Engineer: The target is a Cyanovirin-N domain-containing protein from Sordariomycetes.

Target sequence: MQFHNLLILALSATSTALPSGSGTNEVHSVEKRGCYSGGEPWGDSKDYAFQLAAGACNSAMGQRTYTALSSSTSTCYDLGNNRHVNFNIFKLTGDDRFLGYDECYDGLQKEINGCGYGGDSSYTNWRYISDPNAGGC

Starting nanobody: QLQLVESGGGLVQAGGSMRLSCAASGSISLSRMGWHRQAPGKQRELVAAILFIFPNYDDSVKGRFTISRDNTKNTVYLQMNSLKVEDTAVYYCARRDFGPDPTYLYWGQGTQVTVSS

Backbone model:
Amino acid sequence: MQFHNLLILALSATSTALPSGSGTNEVHSVEKRGCYSGGEPWGDSKDYAFQLAAGACNSAMGQRTYTALSSSTSTCYDLGNNRHVNFNIFKLTGDDRFLGYDECYDGLQKEINGCGYGGDSSYTNWRYISDPNAGGC
Amino acid sequence: QLQLVESGGGLVQAGGSMRLSCAASGSISLSRMGWHRQAPGKQRELVAAILFIFPNYDDSVKGRFTISRDNTKNTVYLQMNSLKVEDTAVYYCARRDFGPDPTYLYWGQGTQVTVSS
């Protein structure tokens, strides 16, 4: 089978397309997905971790503008059973950028929902870390 | 097929109260549920939303409107007090389901709220 002249184009995109969100108003392409492969698992704490992520985005990490001088936030919460969770969000662009509640929560919850030991994933504008650990904060 | 069904809209005098309901066809316990409104000639705007126990409100409705949810009935409510003529709009229920990938957003058909002076 031969390529045709508009070869275009499109065909030079024969490289594998990375997965992207679909069926939503807020589609975000994943630049680098990084589930941790070991360490402390979420275990039975996923539902609680979702609530902690929502709380973090309602207070310290979301509904705010990240600037060049204040380009990241981090939080720590007890998970119970002598464990804790660390959340981190980094702005990956040089401009000032607002992070709303939904985008903040979606970023953190994907590292909980999609990663059994936590994760560290980067998107076009933001990097999100949700990381369960042994011990206290 | 997910459905969101709004009810409770209608005509109300300024200063009055009204409660909107939105029944979902599945569990909402992990969803962000919300109300948006669209007045004639304007873009649809967020009014209120709730995720777990964390509500948020547009500044124009803070102190007058209250969003709440009953997960056992898969229903979200908007209690609207001290209504003003500028609250006149079609009110839409919104549901955002977060997932590892992707996230889905669903809308109801809308219910008209008309506030007369």
């Amino acid at each position: 089978m031969q390529f045709h002249n508009l070869l275009i184009l499109a065909l030079s995109a024969t490289s594998t397309a990375l997965p992207s969100g679909s069926g939503t108003n807020e589609v975000h392409s994943v630049e680098k997905r990084g589930c941790y492969s070991g360490g402390e698992p979420w275990g039975d704490s996923k539902d609680y971790a979702f609530q902690l992520a929502a709380g973090a985005c309602n207070s310290a990490m979301g509904q705010r503008t990240y600037t060049a001088l204040s380009s990241s936030t981090s939080t720590c919460y007890d998970l119970g059973n002598n464990r804790h969770v660390n959340f981190n969000i980094f702005k990956l662009t040089g401009d000032d950028r607002f992070l709303g509640y939904d985008e903040c929560y979606d970023g953190l919850q994907k590292e909980i929902n999609g990663c059994g030991y936590g994760g560290d994933s980067s998107y076009t504008n933001w990097r999100y870390i949700s990381d369960p650990n042994a011990g206290g904060c | 097929q997910l459905q969101l069904v709004e009810s409770g809209g209608g005509l109300v005098q300024a200063g009055g109260s009204m409660r909107l309901s939105c029944a979902a066809s599945g569990s909402i316990s992990l969803s962000r549920m919300g109300w948006h409104r669209q007045a004639p000639g304007k873009q649809r705007e967020l009014v209120a939303a709730i995720l777990f126990i964390f509500p948020n409100y547009d500044d124009s409705v803070k102190g007058r409107f209250t969003i709440s949810r009953d997960n056992t009935k898969n229903t979200v409510y908007l209690q609207m007090n001290s209504l003003k003529v500028e609250d006149t709009a079609v009110y839409y229920c919104a549901r955002r389901d977060f997932g590892p990938d992707p996230t889905y957003l669903y809308w109801g058909q809308g219910t008209q709220v008309t506030v007369s002076s």

The structures and binding effects discussed here may be plausible, but all are computed rather than measured.

The first trial is Y104K in the binder's CDR3, numbering each chain sequentially. Can it be regarded as beneficial for engaging the target?

Analyst: No, it is predicted to be highly detrimental. Y104 only grazes target T24, yet with lysine there the binder cannot be placed reliably. So faint a contact does not explain the loss. The starting design remains our template, the best design so far, on which the next change is made.

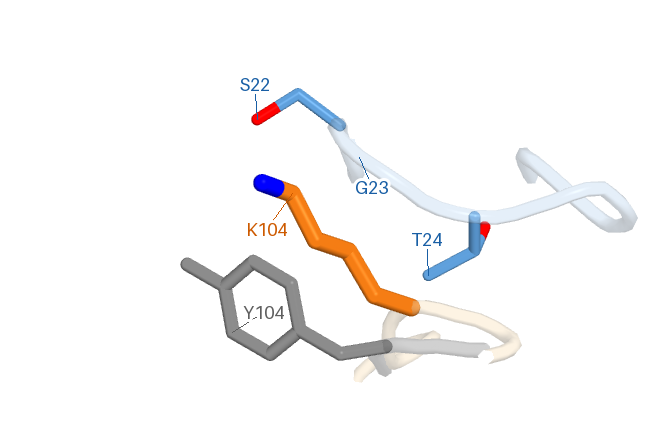
Y104K overlaid on the template's pose near target S22, G23 and T24, with the old side chain gray, the new one orange and target residues blue. The close-ups each come from a single predicted structure, whose polar contacts are dashed; only those that persist from model to model count as bonds in the text.

Engineer: Would swapping the template for L51Y+T103Y improve our hit?

Analyst: No, the prediction is a large setback. In the template, L51 in CDR2 rests against target A54 and Y105, while T103 in CDR3 hydrogen-bonds to target D106. With both tyrosines, no convincing complex emerges. Either ring might crowd its site, but their effects cannot be separated.

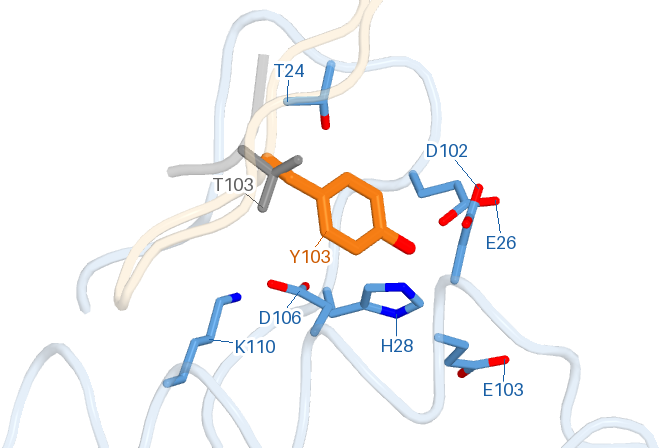
T103Y overlaid on the template's pose, with target residues including D102, D106 and K110.

Engineer: Claim: the L51D variant and the template bind about equally. True or false?

Analyst: False; the variant is predicted to bind far worse, with no dependable binding mode. Leucine offers a nonpolar surface to target A54 and Y105. Aspartate would probably have to shed water there with no positive partner to compensate.

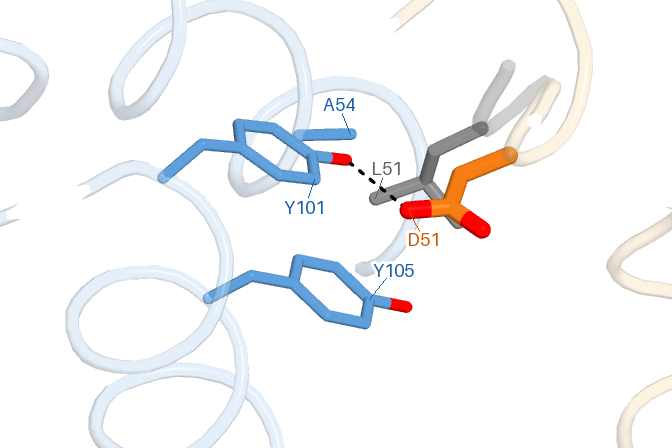
L51D beside target A54, Y101 and Y105.

Engineer: Compare F54H, in CDR2, with the template. Which binds more tightly?

Analyst: The template, by a wide predicted margin. Binder F54 lies against target A54, G55 and N58, whereas the histidine variant has no clear placement. Small residues such as alanine and glycine leave room for a flat hydrophobic ring on a helix, and the smaller, more polar histidine may cover that patch poorly.

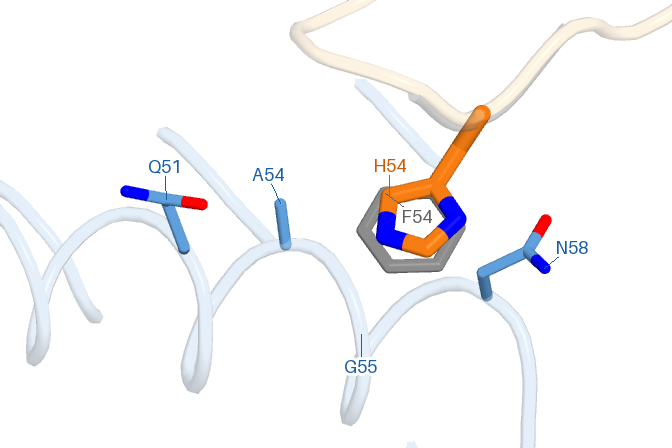
F54H overlaid on the template's pose near target Q51, A54, G55 and N58.

Engineer: Is Y104L beneficial for engaging the target?

Analyst: No, it is predicted to be inconsequential, so the template stays. Leucine gives up the light touch on target T24, the binder shifts, and its F98 gains contact with target D102. The tyrosine ring seems dispensable, which suggests that lysine's charge is the trouble in Y104K.

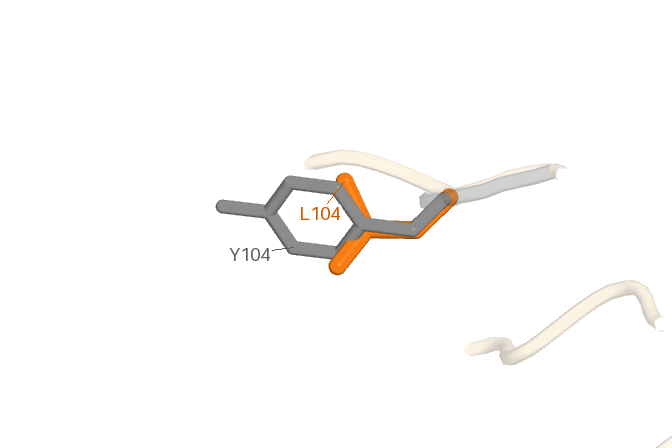
Y104L, with the template overlaid on the new pose and no target residue close enough to draw.

Engineer: Would taking R32Y, in CDR1, improve our hit?

Analyst: No, it is a severe predicted setback. R32 presses against target D102 and forms a salt bridge with it. Tyrosine cannot supply that positive charge, which may be why the variant finds no reliable position on the target.

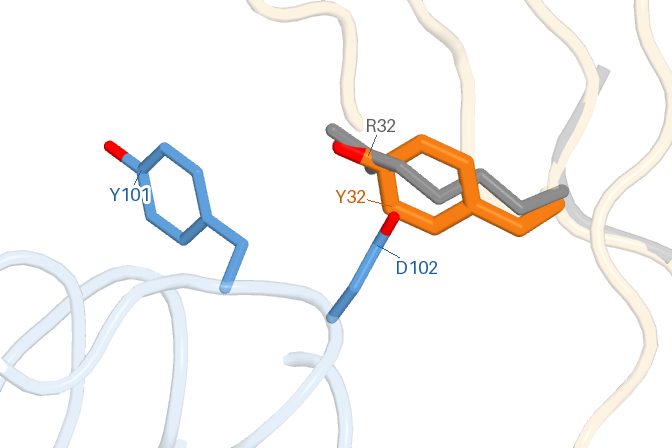
R32Y overlaid on the template's pose beside target Y101 and D102.

Engineer: True or false: P100D, in CDR3, binds about as well as the template?

Analyst: True, as modelled. Proline's packing against target N113 gives way to a salt bridge between the aspartate and target R33. The binder also moves, and its T103 loses the hydrogen bond to target D106. The gain and losses may cancel, and the change is not kept.

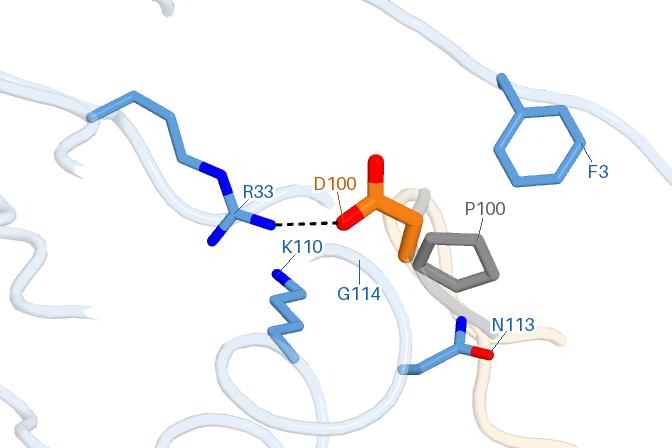
P100D near target R33, K110 and N113, with the template overlaid on the new pose.

Engineer: Which binds more tightly, the T103I variant or the template?

Analyst: The template is predicted to. Isoleucine still touches target D106 in a shifted pose, but it lacks the hydroxyl that lets threonine form a hydrogen bond. A nonpolar group is probably a poorer neighbor for that carboxylate.

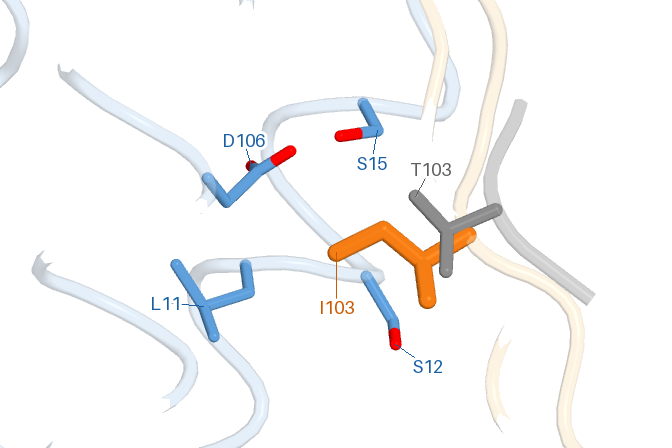
T103I near target L11, S12, S15 and D106, with the template overlaid on the new pose.

Engineer: Can R32L be counted as beneficial?

Analyst: No, it is computed to be strongly detrimental, leaving no trustworthy complex. Leucine keeps some of arginine's hydrocarbon character but cannot form the salt bridge to target D102. Nonpolar bulk alone appears insufficient here.

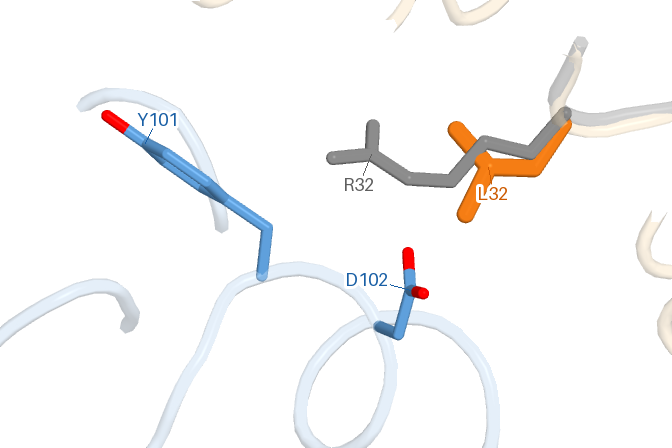
R32L overlaid on the template's pose beside target Y101 and D102.

Engineer: Would replacing the template with R32Y+R96S be an improvement?

Analyst: No, a major setback is expected. R96, in CDR3, forms salt bridges with target E26 and D102, so the template brings arginines from two loops onto D102. Without them, the binder's placement is uncertain. Since R32Y alone already fares very badly, this says little about R96S.

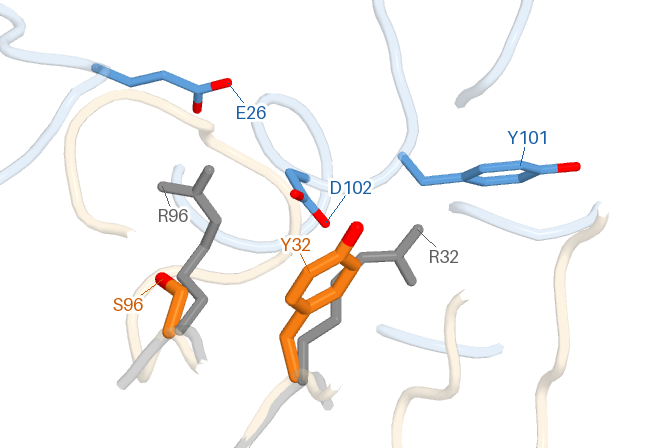
R32Y+R96S overlaid on the template's pose near target E26, Y101 and D102.

Engineer: Claim: R96T on its own leaves binding about the same. True or false?

Analyst: False; predicted binding is far worse, with no settled arrangement even though binder R32 remains. Threonine is short and neutral, and cannot replace the salt bridges to target E26 and D102. This acidic patch seems to need both arginines.

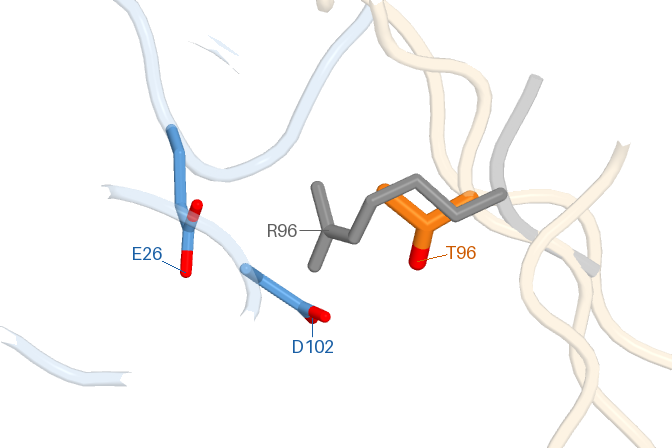
R96T overlaid on the template's pose near target E26 and D102.

Engineer: Compare S29F, in CDR1, with the template. Which holds the target more tightly?

Analyst: The S29F variant, according to the prediction. Serine has no lasting contact, while phenylalanine leans on target D47. The pose adjusts, and binder L30 comes against target F50. The gain plausibly comes from covering more of that helix. This variant becomes the template.

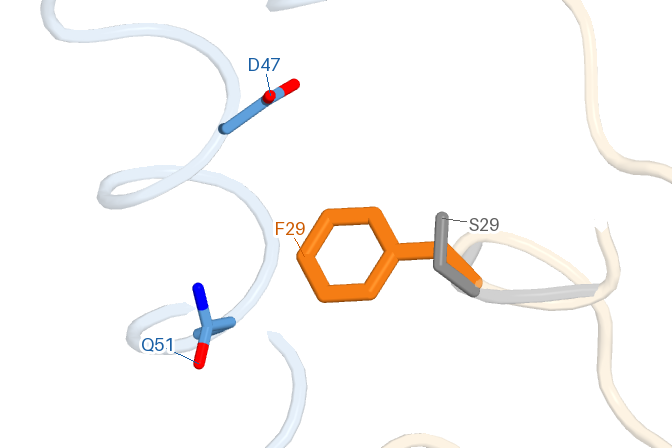
S29F near target D47 and Q51, with the earlier binder overlaid on the new pose.

Engineer: Is F54M+Y104L beneficial on that template?

Analyst: No, it is predicted to be very detrimental. In a shifted pose, methionine keeps the contacts with target A54 and G55 but misses N58, while binder L104 no longer brushes target T24. Given the earlier neutral result for Y104L, suspicion falls on F54M, although the template differs.

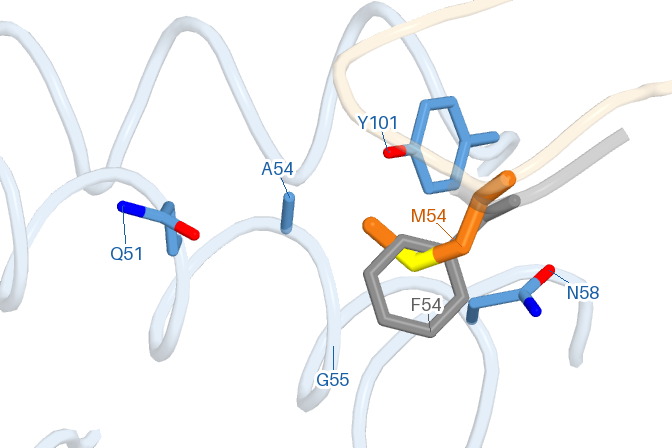
F54M beside target Q51, A54, G55, N58 and Y101.

Engineer: Would Y104L alone improve the current template?

Analyst: No, it is a lateral move in the predictions and is not kept. The brush with target T24 goes, the pose moves, and binder T103 loses its hydrogen bond to target D106 at little apparent cost. That points to F54M in the previous trial, perhaps because a flexible chain covers the helix less well than a ring.

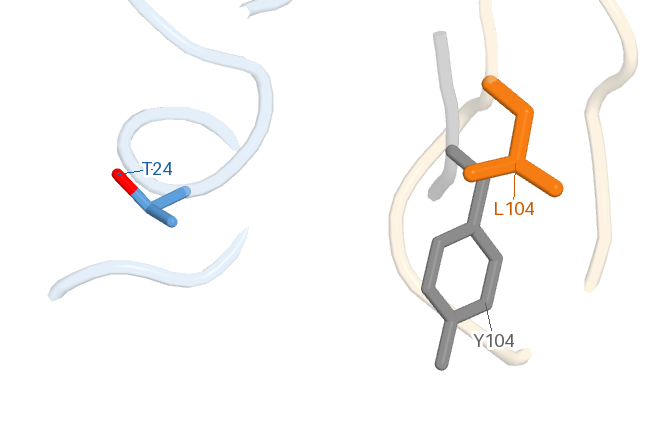
Y104L near target T24.

Engineer: True or false: F98L+Y104R, both in CDR3, binds about as well as the template?

Analyst: False; it is expected to bind far worse, and no credible complex emerges. Binder F98 normally spans target Y105, D106 and Q109, while Y104 just reaches target T24. Leucine may underfill the F98 site, and arginine repeats the positive charge of Y104K. Either or both could be responsible.

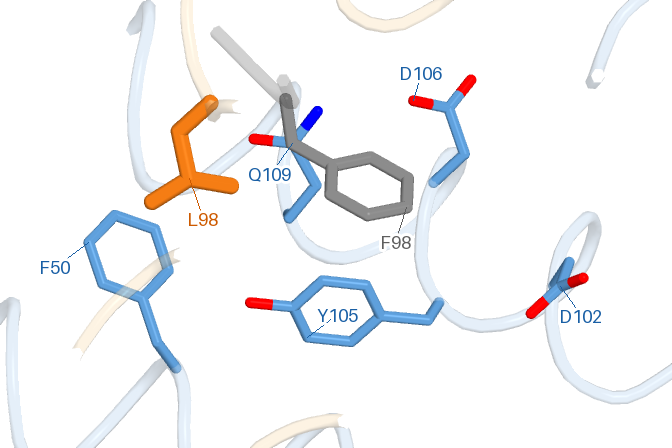
F98L among target F50, D102, Y105, D106 and Q109.

Engineer: Between P102E, in the binder's CDR3, and the template, which binds more tightly?

Analyst: The P102E variant is predicted to, and it becomes the template, retaining S29F. Proline sits against target N25, whereas glutamate only skims target I8. The binder repositions, and its F98 gains a backbone hydrogen bond to target N113. Glutamate's own contact explains little; removing the rigid proline may let the loop settle better.

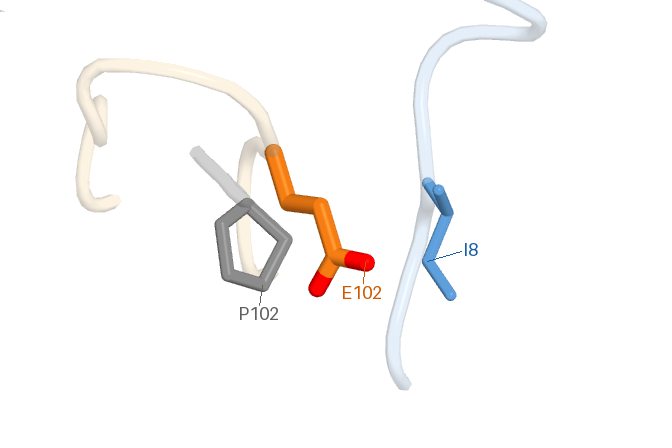
P102E near target I8, with the earlier binder overlaid on the new pose.

Engineer: Can R32S be regarded as beneficial here?

Analyst: No, the computed effect is heavily detrimental, and the binder has no reliable placement. Serine offers neither arginine's reach nor its charge to target D102. Aromatic, aliphatic and small polar replacements all fare badly, consistent with a need for the salt bridge.

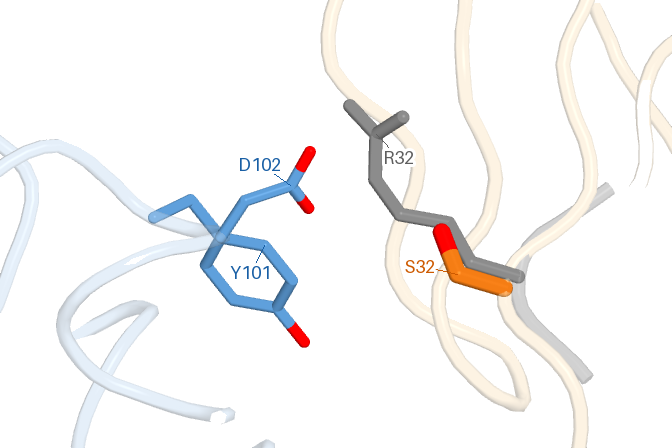
R32S overlaid on the template's pose beside target Y101 and D102.

Engineer: Would swapping the template for L30K+P55T improve our hit?

Analyst: Yes, it is a predicted improvement, and both changes are kept. In this template, L30 in CDR1 only grazes target D47 and F50. Lysine forms a salt bridge with D47 and lies against F50, a pairing that suits its charged tip and hydrocarbon stem. In CDR2, T55 touches target N58 as lightly as proline does. As the pose shifts, binder R32 gains contact with target Y101, and binder F52 loses target Y105. The lysine offers the more visible explanation, but neither change is tried alone.

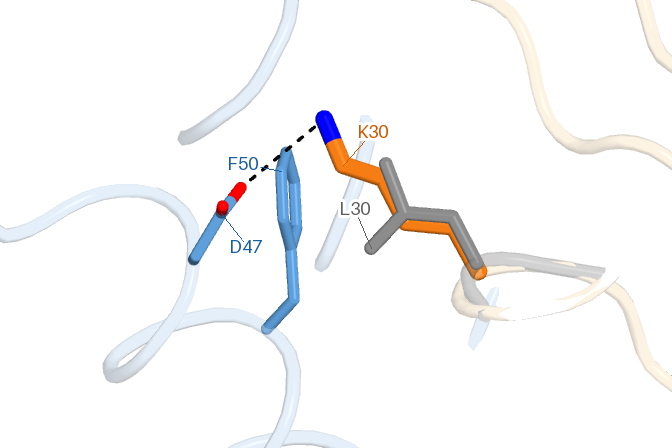
L30K beside target D47 and F50.

Engineer: Which design is best overall?

Analyst: The one carrying S29F+L30K+P55T+P102E. It has a confidently modelled interface and is predicted to bind far better than the start.

Its sequence: QLQLVESGGGLVQAGGSMRLSCAASGSIFKSRMGWHRQAPGKQRELVAAILFIFTNYDDSVKGRFTISRDNTKNTVYLQMNSLKVEDTAVYYCARRDFGPDETYLYWGQGTQVTVSS

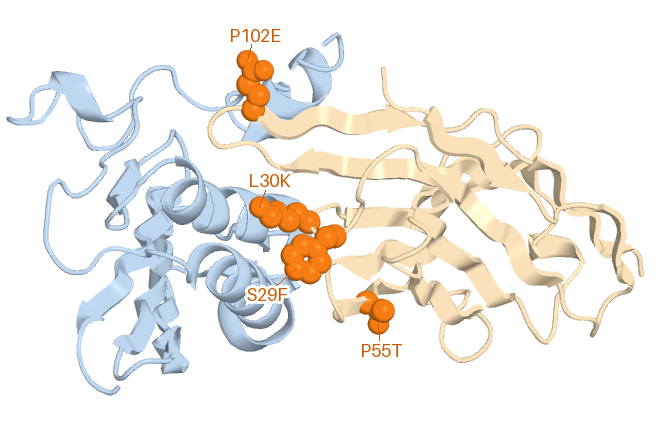
The whole final complex, with the target pale blue, the binder pale orange and side chains that differ from the start as orange spheres.

Engineer: What does this target want from a binder?

Analyst: The predictions favor arginines at binder positions 32 and 96, both paired with target D102, alongside hydrophobic cover for the target's helices. Binder L51 meets target A54, Y101 and Y105, and the ring of binder F54 covers target A54, G55 and N58. Binder F52 and F98 add aromatic packing, though no trial isolates either. Threonine is preferred to isoleucine at binder position 103, facing target D106.

Around that core, they favor phenylalanine at binder position 29, lysine at 30 near target D47 together with threonine at 55, and glutamate over proline at 102. They disfavor removing either arginine, putting aspartate at 51, replacing the ring at 54 with histidine or methionine and, apparently, placing a positive charge at 104.